A glutamate on one of the target's helices is the most distinctive residue of this site, a negative charge set among hydrophobic side chains where the helix runs beside a strand. The target is an antibiotic biosynthesis monooxygenase from Enterobacterales, and the binder is a nanobody, numbered sequentially along its chain. Every structure and binding outcome here is computed rather than measured.

The target sequence: MSVYIIASLTADPKAIKSIEPVLKELINKSRLENGCVRYDAFLGEKSVTFVEEWTSVDALNQHEKTIHFQALVLEIEKNNMGIEVNFVQSLM

The starting nanobody: DVQLQASGGGSVQAGGSLRLSCVASQNPFKRSNMGWYRQVPGSQRERVALIILFGTFYAGSVEGRFTISRDNAKNSIYLQMNNLKPEDSAVYYCRAKNNDTYWGQGTQVTVSS

The predicted pose of the binder on its target:
Amino acid sequence: MSVYIIASLTADPKAIKSIEPVLKELINKSRLENGCVRYDAFLGEKSVTFVEEWTSVDALNQHEKTIHFQALVLEIEKNNMGIEVNFVQSLM
Amino acid sequence: DVQLQASGGGSVQAGGSLRLSCVASQNPFKRSNMGWYRQVPGSQRERVALIILFGTFYAGSVEGRFTISRDNAKNSIYLQMNNLKPEDSAVYYCRAKNNDTYWGQGTQVTVSS
């Protein structure tokens, strides 16, 4: 079963700018993972929105153990960022 | 809006254990940056433990003694507090952070010598 995620990070624009290298590494490395169908991120003024598709829950679980994912989690903690994660379904 | 309800506080002797629960009124995956703070009268709320996605973070004073966990089926997070000390006495608050910050009502923890 495919897993679809729309997630957002919320923080001051300066905090978002400061973590851009971590975000770019996250995107590049995530796209190379087994089971990653889509991993895109979009910048807002106070937000970063992720659109993800994974082939399975197991693939997503492995993603959450990666160094590039854990690097993001550290930045969320350091910058006191807000986060919202929605598991969604494809309309088609 | 998210409503958070904390429970599980109480009185115990030093060395004892308590488990706090925080139930969210809505899907907790929308608010993956959740955690516990505590406050002693006259002081600001201090961070105790956070769960961010699948990462956990602890204040140094509680590391090794407290464990935060999540149960997505019950829209809940928990704080297992072991080897409690008198300095852990405080009102404990559950927090969720997305675009906004949401606080639960506090639950009192009292640890006696």

That glutamate, E77, forms a salt bridge with the nanobody's framework R47. CDR2 covers the target's helical surface around V73, while CDR1 and CDR3 meet its N80–M81 loop and the following strand. Each candidate mutates the working design, meaning the best so far, and is compared with it.

The first candidate combines F29A and S32V in CDR1 with F57G in CDR2. F29 rests on the target's F87, S32 grazes I83, and F57 covers V73, L74 and E77. In predicted binding, this is a large step backward. No reliable pose emerges; removing two aromatic rings plausibly costs packing, but the mutations cannot be judged separately.

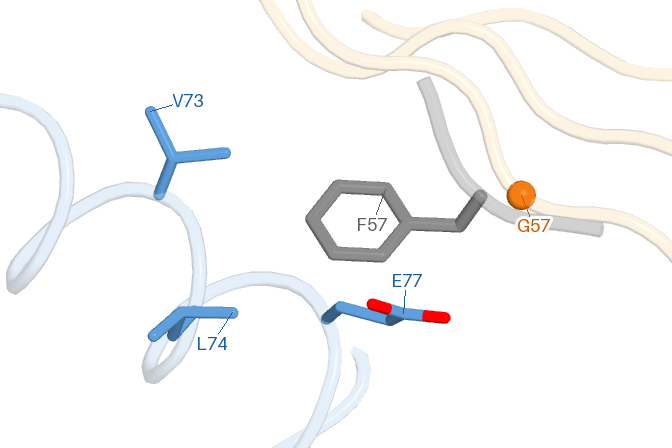
F57G beside the target's V73, L74 and E77, with the old side chain gray, the new one orange and target residues blue. These views use one predicted model apiece and draw its polar contacts as dashes; some don't hold up in repeat predictions, and the text doesn't count them.

I52F enlarges a CDR2 residue seated against the target's V73, I76 and E77. It is predicted to make the binder far inferior to the working design. The complex cannot be modelled with confidence, perhaps because the ring is too bulky for the isoleucine's seat.

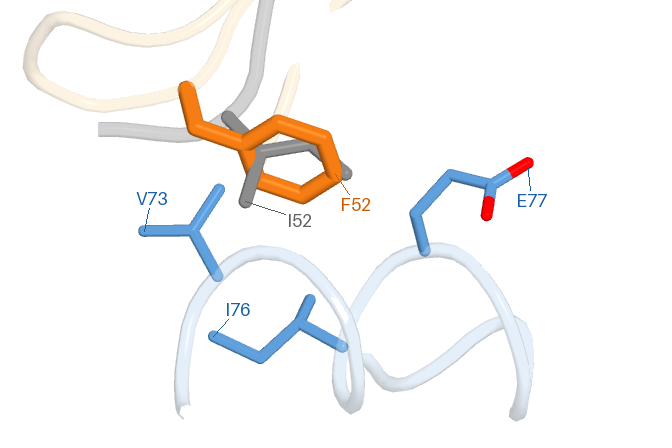
I52F laid onto the earlier pose, near target V73, I76 and E77.

L53F, F54K and F57H come together in CDR2, where L53 touches the target's F69, V73 and I83, F54 leans on E64, and F57 covers the helix. They are predicted to leave affinity about as it is, and are not kept. F53 trades V73 for V85, K54 finds no stable partner, and H57 retains only E77. Gains and losses may cancel.

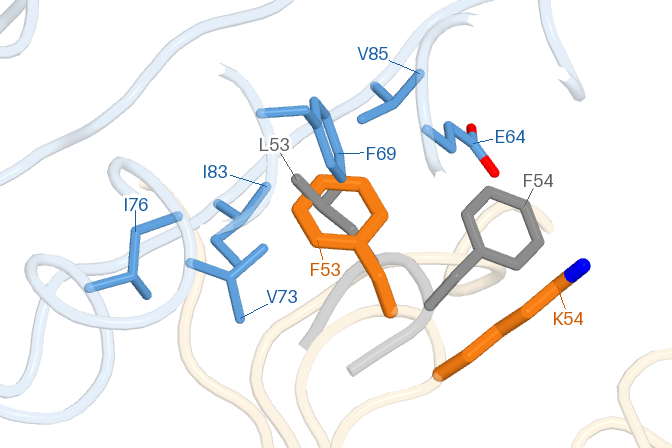
L53F and F54K among target E64, F69, V73, I83 and V85.

N33I replaces a CDR1 asparagine that hydrogen-bonds to the backbone of the target's M81. This variant is predicted to bind less tightly than the working design. I33 lies against I76 and I83, and the pose shifts: the nanobody's Y37 and L50 reach E77, but the R47 salt bridge breaks. The added hydrophobic contact apparently cannot repay the lost polar anchors.

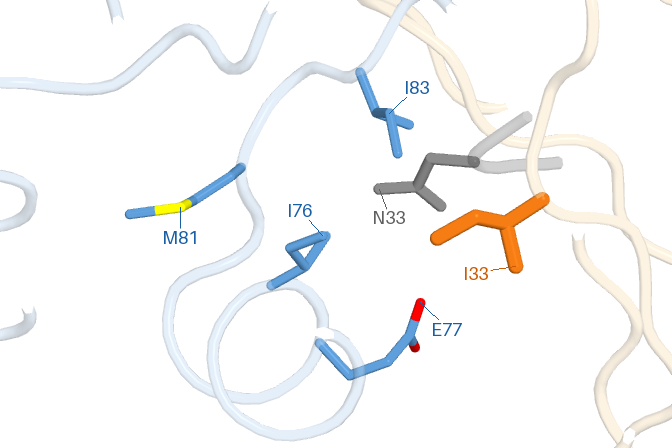
N33I near target I76, E77, M81 and I83.

F29V on its own shrinks the CDR1 residue that rests on the target's F87. The variant is expected to surpass the working design in binding, and takes its place. V29 makes no lasting contact with the target, so the contacts do not explain the gain; the loop may simply settle more easily.

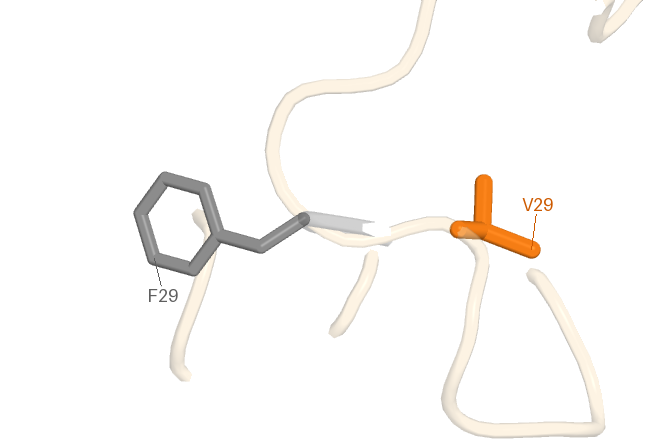
F29V, with the old binder laid onto the new pose.

I52F is tried again with V29 present, the isoleucine still meeting the target's V73, I76 and E77. The computed effect on binding is a large reduction. The ring reaches F69 and I83 in a shifted pose, while the nanobody's L53 loses both and F57 leaves E77. It seems to win its contacts by displacing its neighbors.

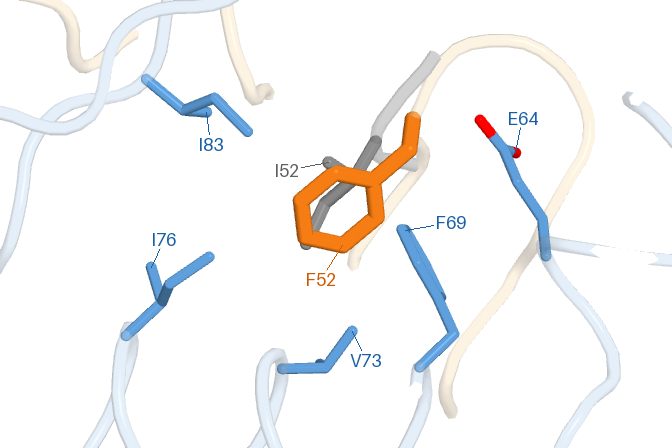
I52F near target F69, V73, I76 and I83, with the old binder laid onto the new pose.

F57S puts a small polar group where the ring covers the target's V73, L74 and E77. For modelled binding, this is a major setback. Serine hydrogen-bonds to E77 but leaves V73 and L74, and an exposed hydrogen bond, competing with water, is probably poor payment for that packing.

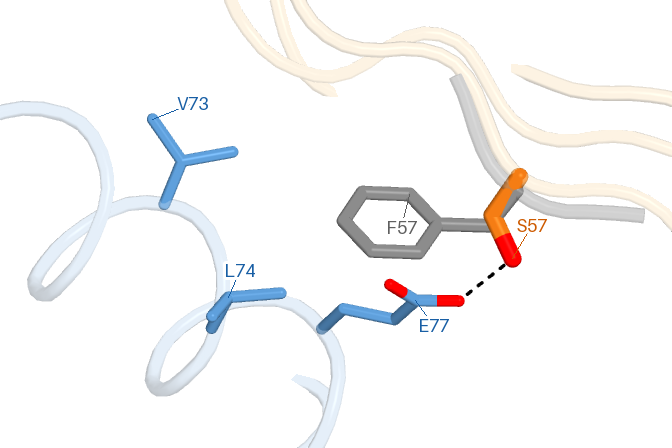
F57S beside target V73, L74 and E77.

I52L only moves the branch point of the side chain facing the target's V73, I76 and E77. The prediction makes this binder far inferior to the working design. No dependable pose is found. Since size and hydrophobicity are unchanged, isoleucine's particular shape seems to matter.

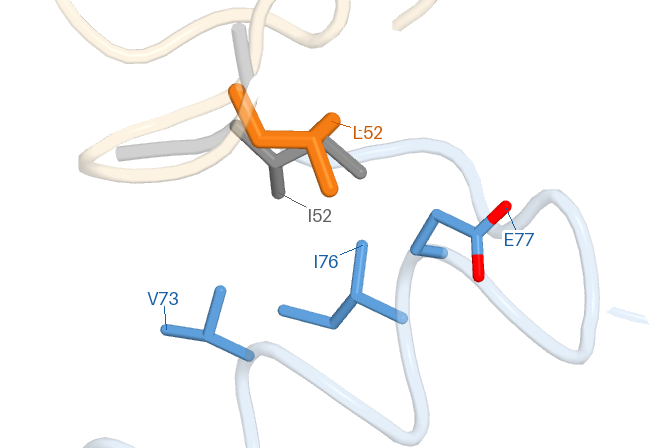
I52L against target V73, I76 and E77.

F57L offers the target's V73, L74 and E77 an aliphatic side chain in place of the ring. It is predicted to weaken affinity sharply. The binder's placement becomes uncertain, suggesting that hydrophobicity alone cannot replace a broad, flat face.

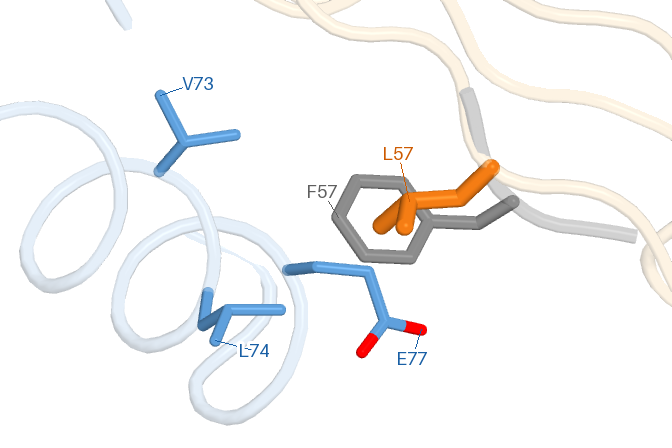
F57L beside target V73, L74 and E77.

N98G removes a CDR3 side chain that only brushes the target's T10, G82, I83 and E84. This variant is predicted to bind more tightly, and becomes the working design. Glycine is just as peripheral, but the neighboring N99 now lies against the target's E84 and makes a backbone hydrogen bond with it, although L53 loses I83. Glycine's flexibility probably lets the loop fit the strand better.

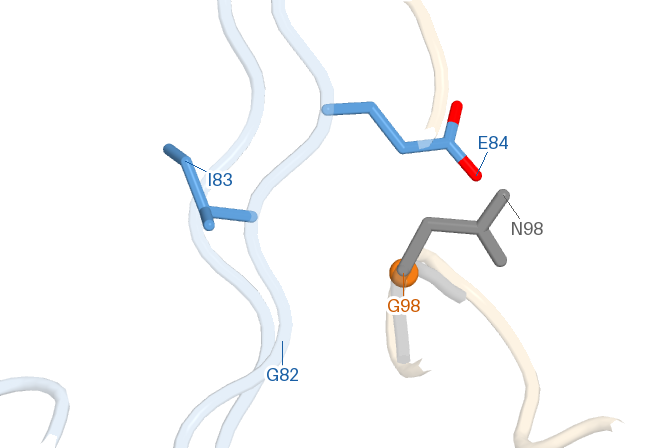
N98G near target G82, I83 and E84.

N33I, I52M and K97I are combined next. N33 bonds to the target's M81, I52 sits on the helix, and K97 in CDR3 lies along N80, M81 and G82, its backbone hydrogen-bonded to that of I83. The variant is expected to fall far short of the working design. The pose shifts, taking I33 to V73 and I83, M52 to E64 and F69, and I97 to I76. Losing the backbone bonds is a plausible cause, though no single mutation can be blamed.

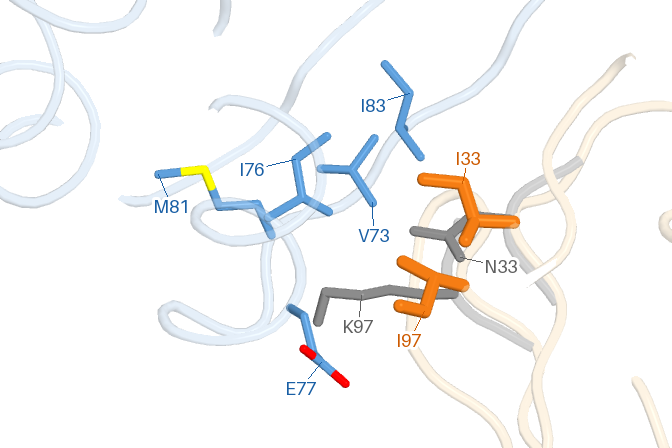
K97I and N33I near target V73, I76, M81 and I83, with the old binder laid onto the new pose.

L50I, F54Y and F57Y are conservative CDR2 mutations. L50 skims the target's E77, F54 leans on E64, and F57 covers V73, L74 and E77. Their predicted effect on binding is a steep reduction. I50 still only skims E77, Y54 adds a hydrogen bond to E64, and Y57 loses L74. These modest changes hardly explain so large a drop.

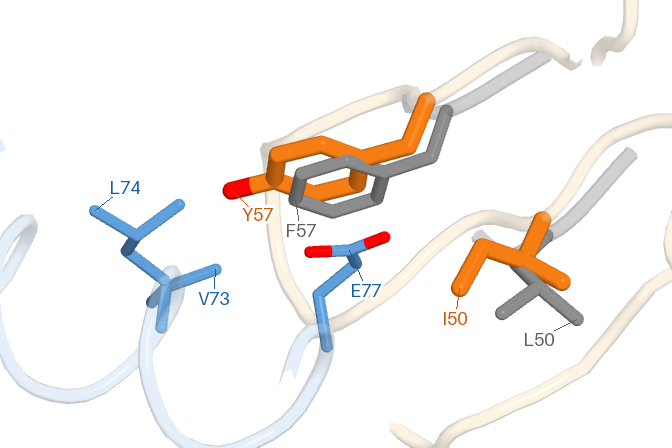
F57Y and L50I near target V73, L74 and E77.

K97I alone alters the residue that follows the target's N80–G82 stretch and pairs with the I83 backbone. In computed binding, it is a long step backward. No trustworthy pose results. A side chain branched close to the backbone may be unable to lie along the loop as lysine's slender chain does.

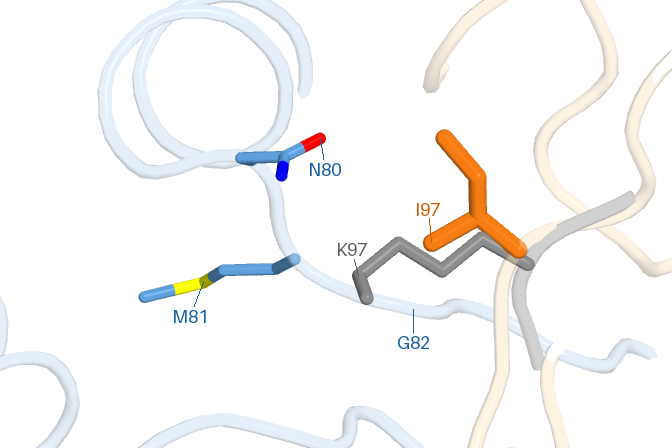
K97I laid onto the earlier pose, near target N80, M81 and G82.

T101S trims a methyl group from a CDR3 residue with no persistent target contact. It is expected to make the binder inferior to the working design. Serine also stays clear of the target, but the nanobody's R95 loses its hydrogen bond to N80, so threonine may help hold CDR3 in shape.

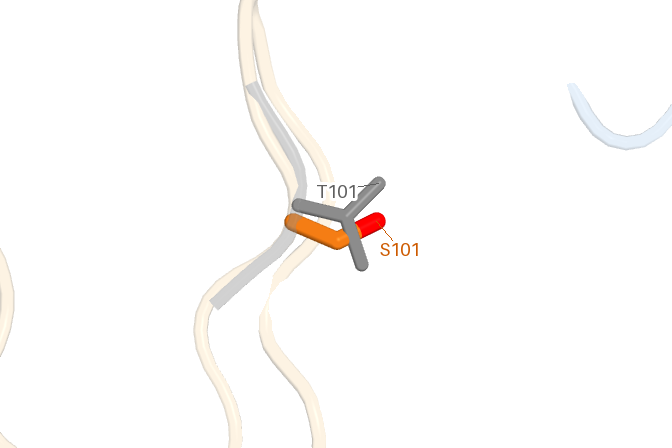
T101S, with no target residue close enough to draw.

R31D in CDR1 accompanies L50F and L53F. R31 grazes the target's I83, L50 skims E77, and L53 touches F69 and V73. The set is predicted to weaken affinity greatly, and yields no convincing complex. L53F was tolerated in other company, so suspicion leans toward the charge reversal or the bulk at position 50, though neither is isolated.

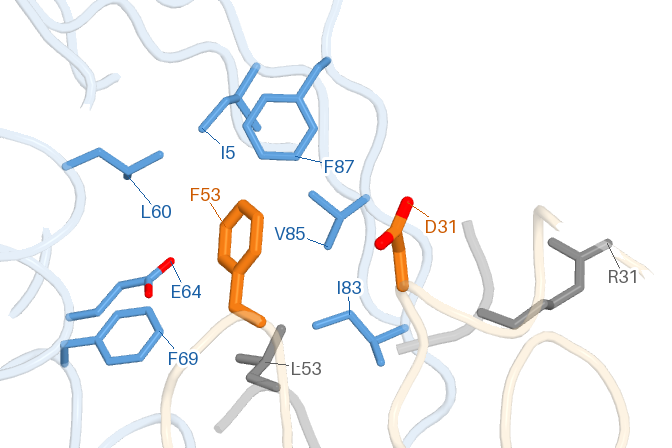
L53F and R31D near target E64, F69, I83, V85 and F87.

K30R, I52L and F54I make up another candidate. K30 in CDR1 has no regular partner, I52 sits on the target's V73, I76 and E77, and F54 leans on E64. As modelled, this variant binds far less tightly than the working design. Its pose is unresolved, and the earlier result for I52L suggests that mutation could be enough to account for it.

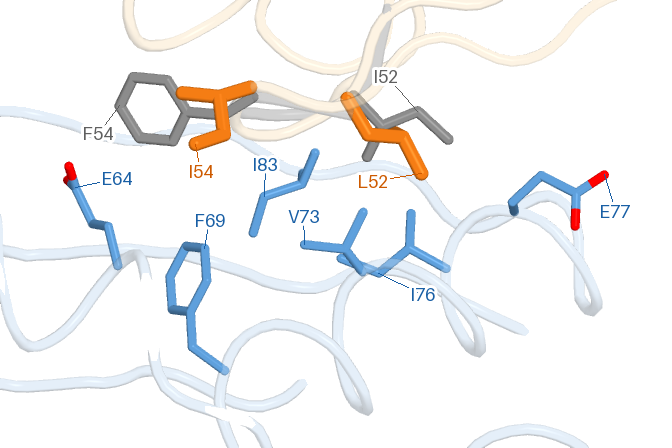
I52L and F54I laid onto the earlier pose, near target E64, V73, I76 and E77.

N33S shortens the side chain that bonds to the target's M81 backbone while keeping it polar. The variant is expected to fall well short of the working design. No pose can be assigned with confidence. Serine is probably too short to make the bond, just as isoleucine lacks the chemistry for it.

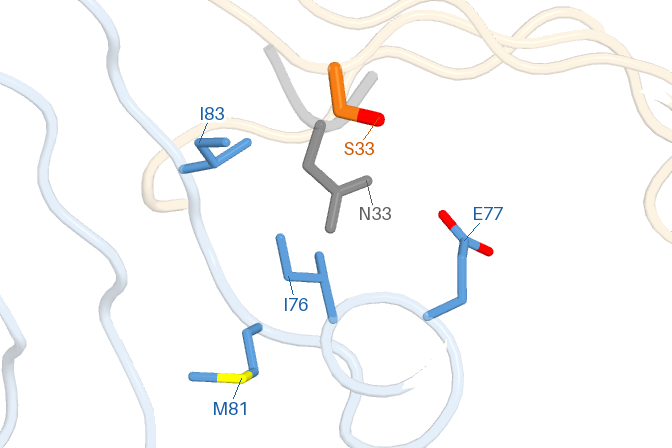
N33S near target I76, E77, M81 and I83.

K30T is joined by F54S and G55L in CDR2. K30 stands clear of the target, F54 leans on E64, and G55 just reaches V73. The predicted effect on binding is an improvement, and all three are kept. T30 remains uninvolved, S54 hydrogen-bonds to the E64 backbone, and L55 settles onto Q70 and V73. A new polar anchor and wider coverage of the helix could both help, but the credit cannot be divided.

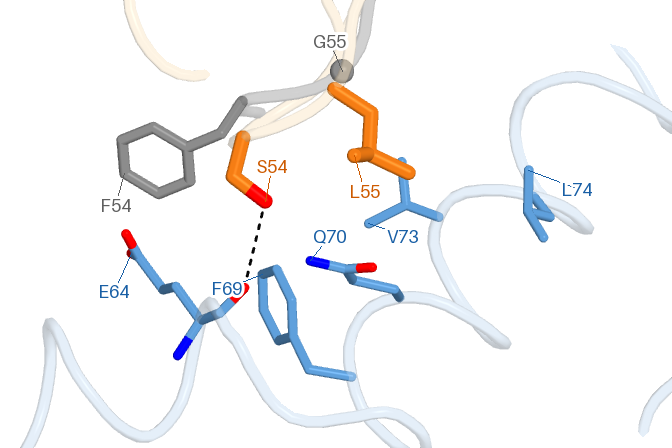
F54S and G55L near target E64, Q70 and V73.

That candidate is the best overall, carrying F29V, K30T, F54S, G55L and N98G. It is predicted to bind far better than the start, with a confidently modelled interface in which the nanobody's R31 now rests on the target's F87.

The final sequence: DVQLQASGGGSVQAGGSLRLSCVASQNPVTRSNMGWYRQVPGSQRERVALIILSLTFYAGSVEGRFTISRDNAKNSIYLQMNNLKPEDSAVYYCRAKGNDTYWGQGTQVTVSS

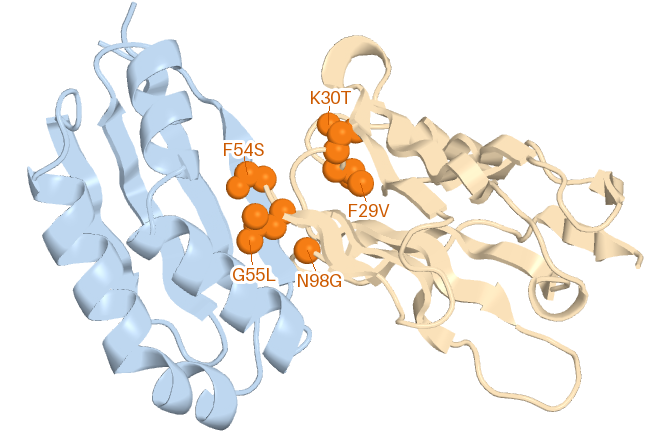
The final complex, with the target pale blue, the binder pale orange and side chains that differ from the start as orange spheres.

The predictions favor a binder that covers the target's helical patch around V73 with closely fitted hydrophobic side chains: isoleucine at 52, phenylalanine at 57, and leucines at 53 and 55, with R47 answering the charge of E77. Around that patch they favor well-placed hydrogen bonds, from the binder's N33 to the M81 backbone, S54 to the E64 backbone, R95 to N80, and N99 to T10 and E84. Along the target's loop and strand they prefer lysine at 97, paired backbone to backbone with I83, followed by a flexible glycine. Away from direct contact, valine at 29 and threonine at 101 are preferred. They argue against reshaping position 52, giving up the ring at 57, shortening 33, or putting isoleucine at 33 or 97. On this surface, extra hydrophobic contact appears not to pay when it pushes the binder off its existing anchors.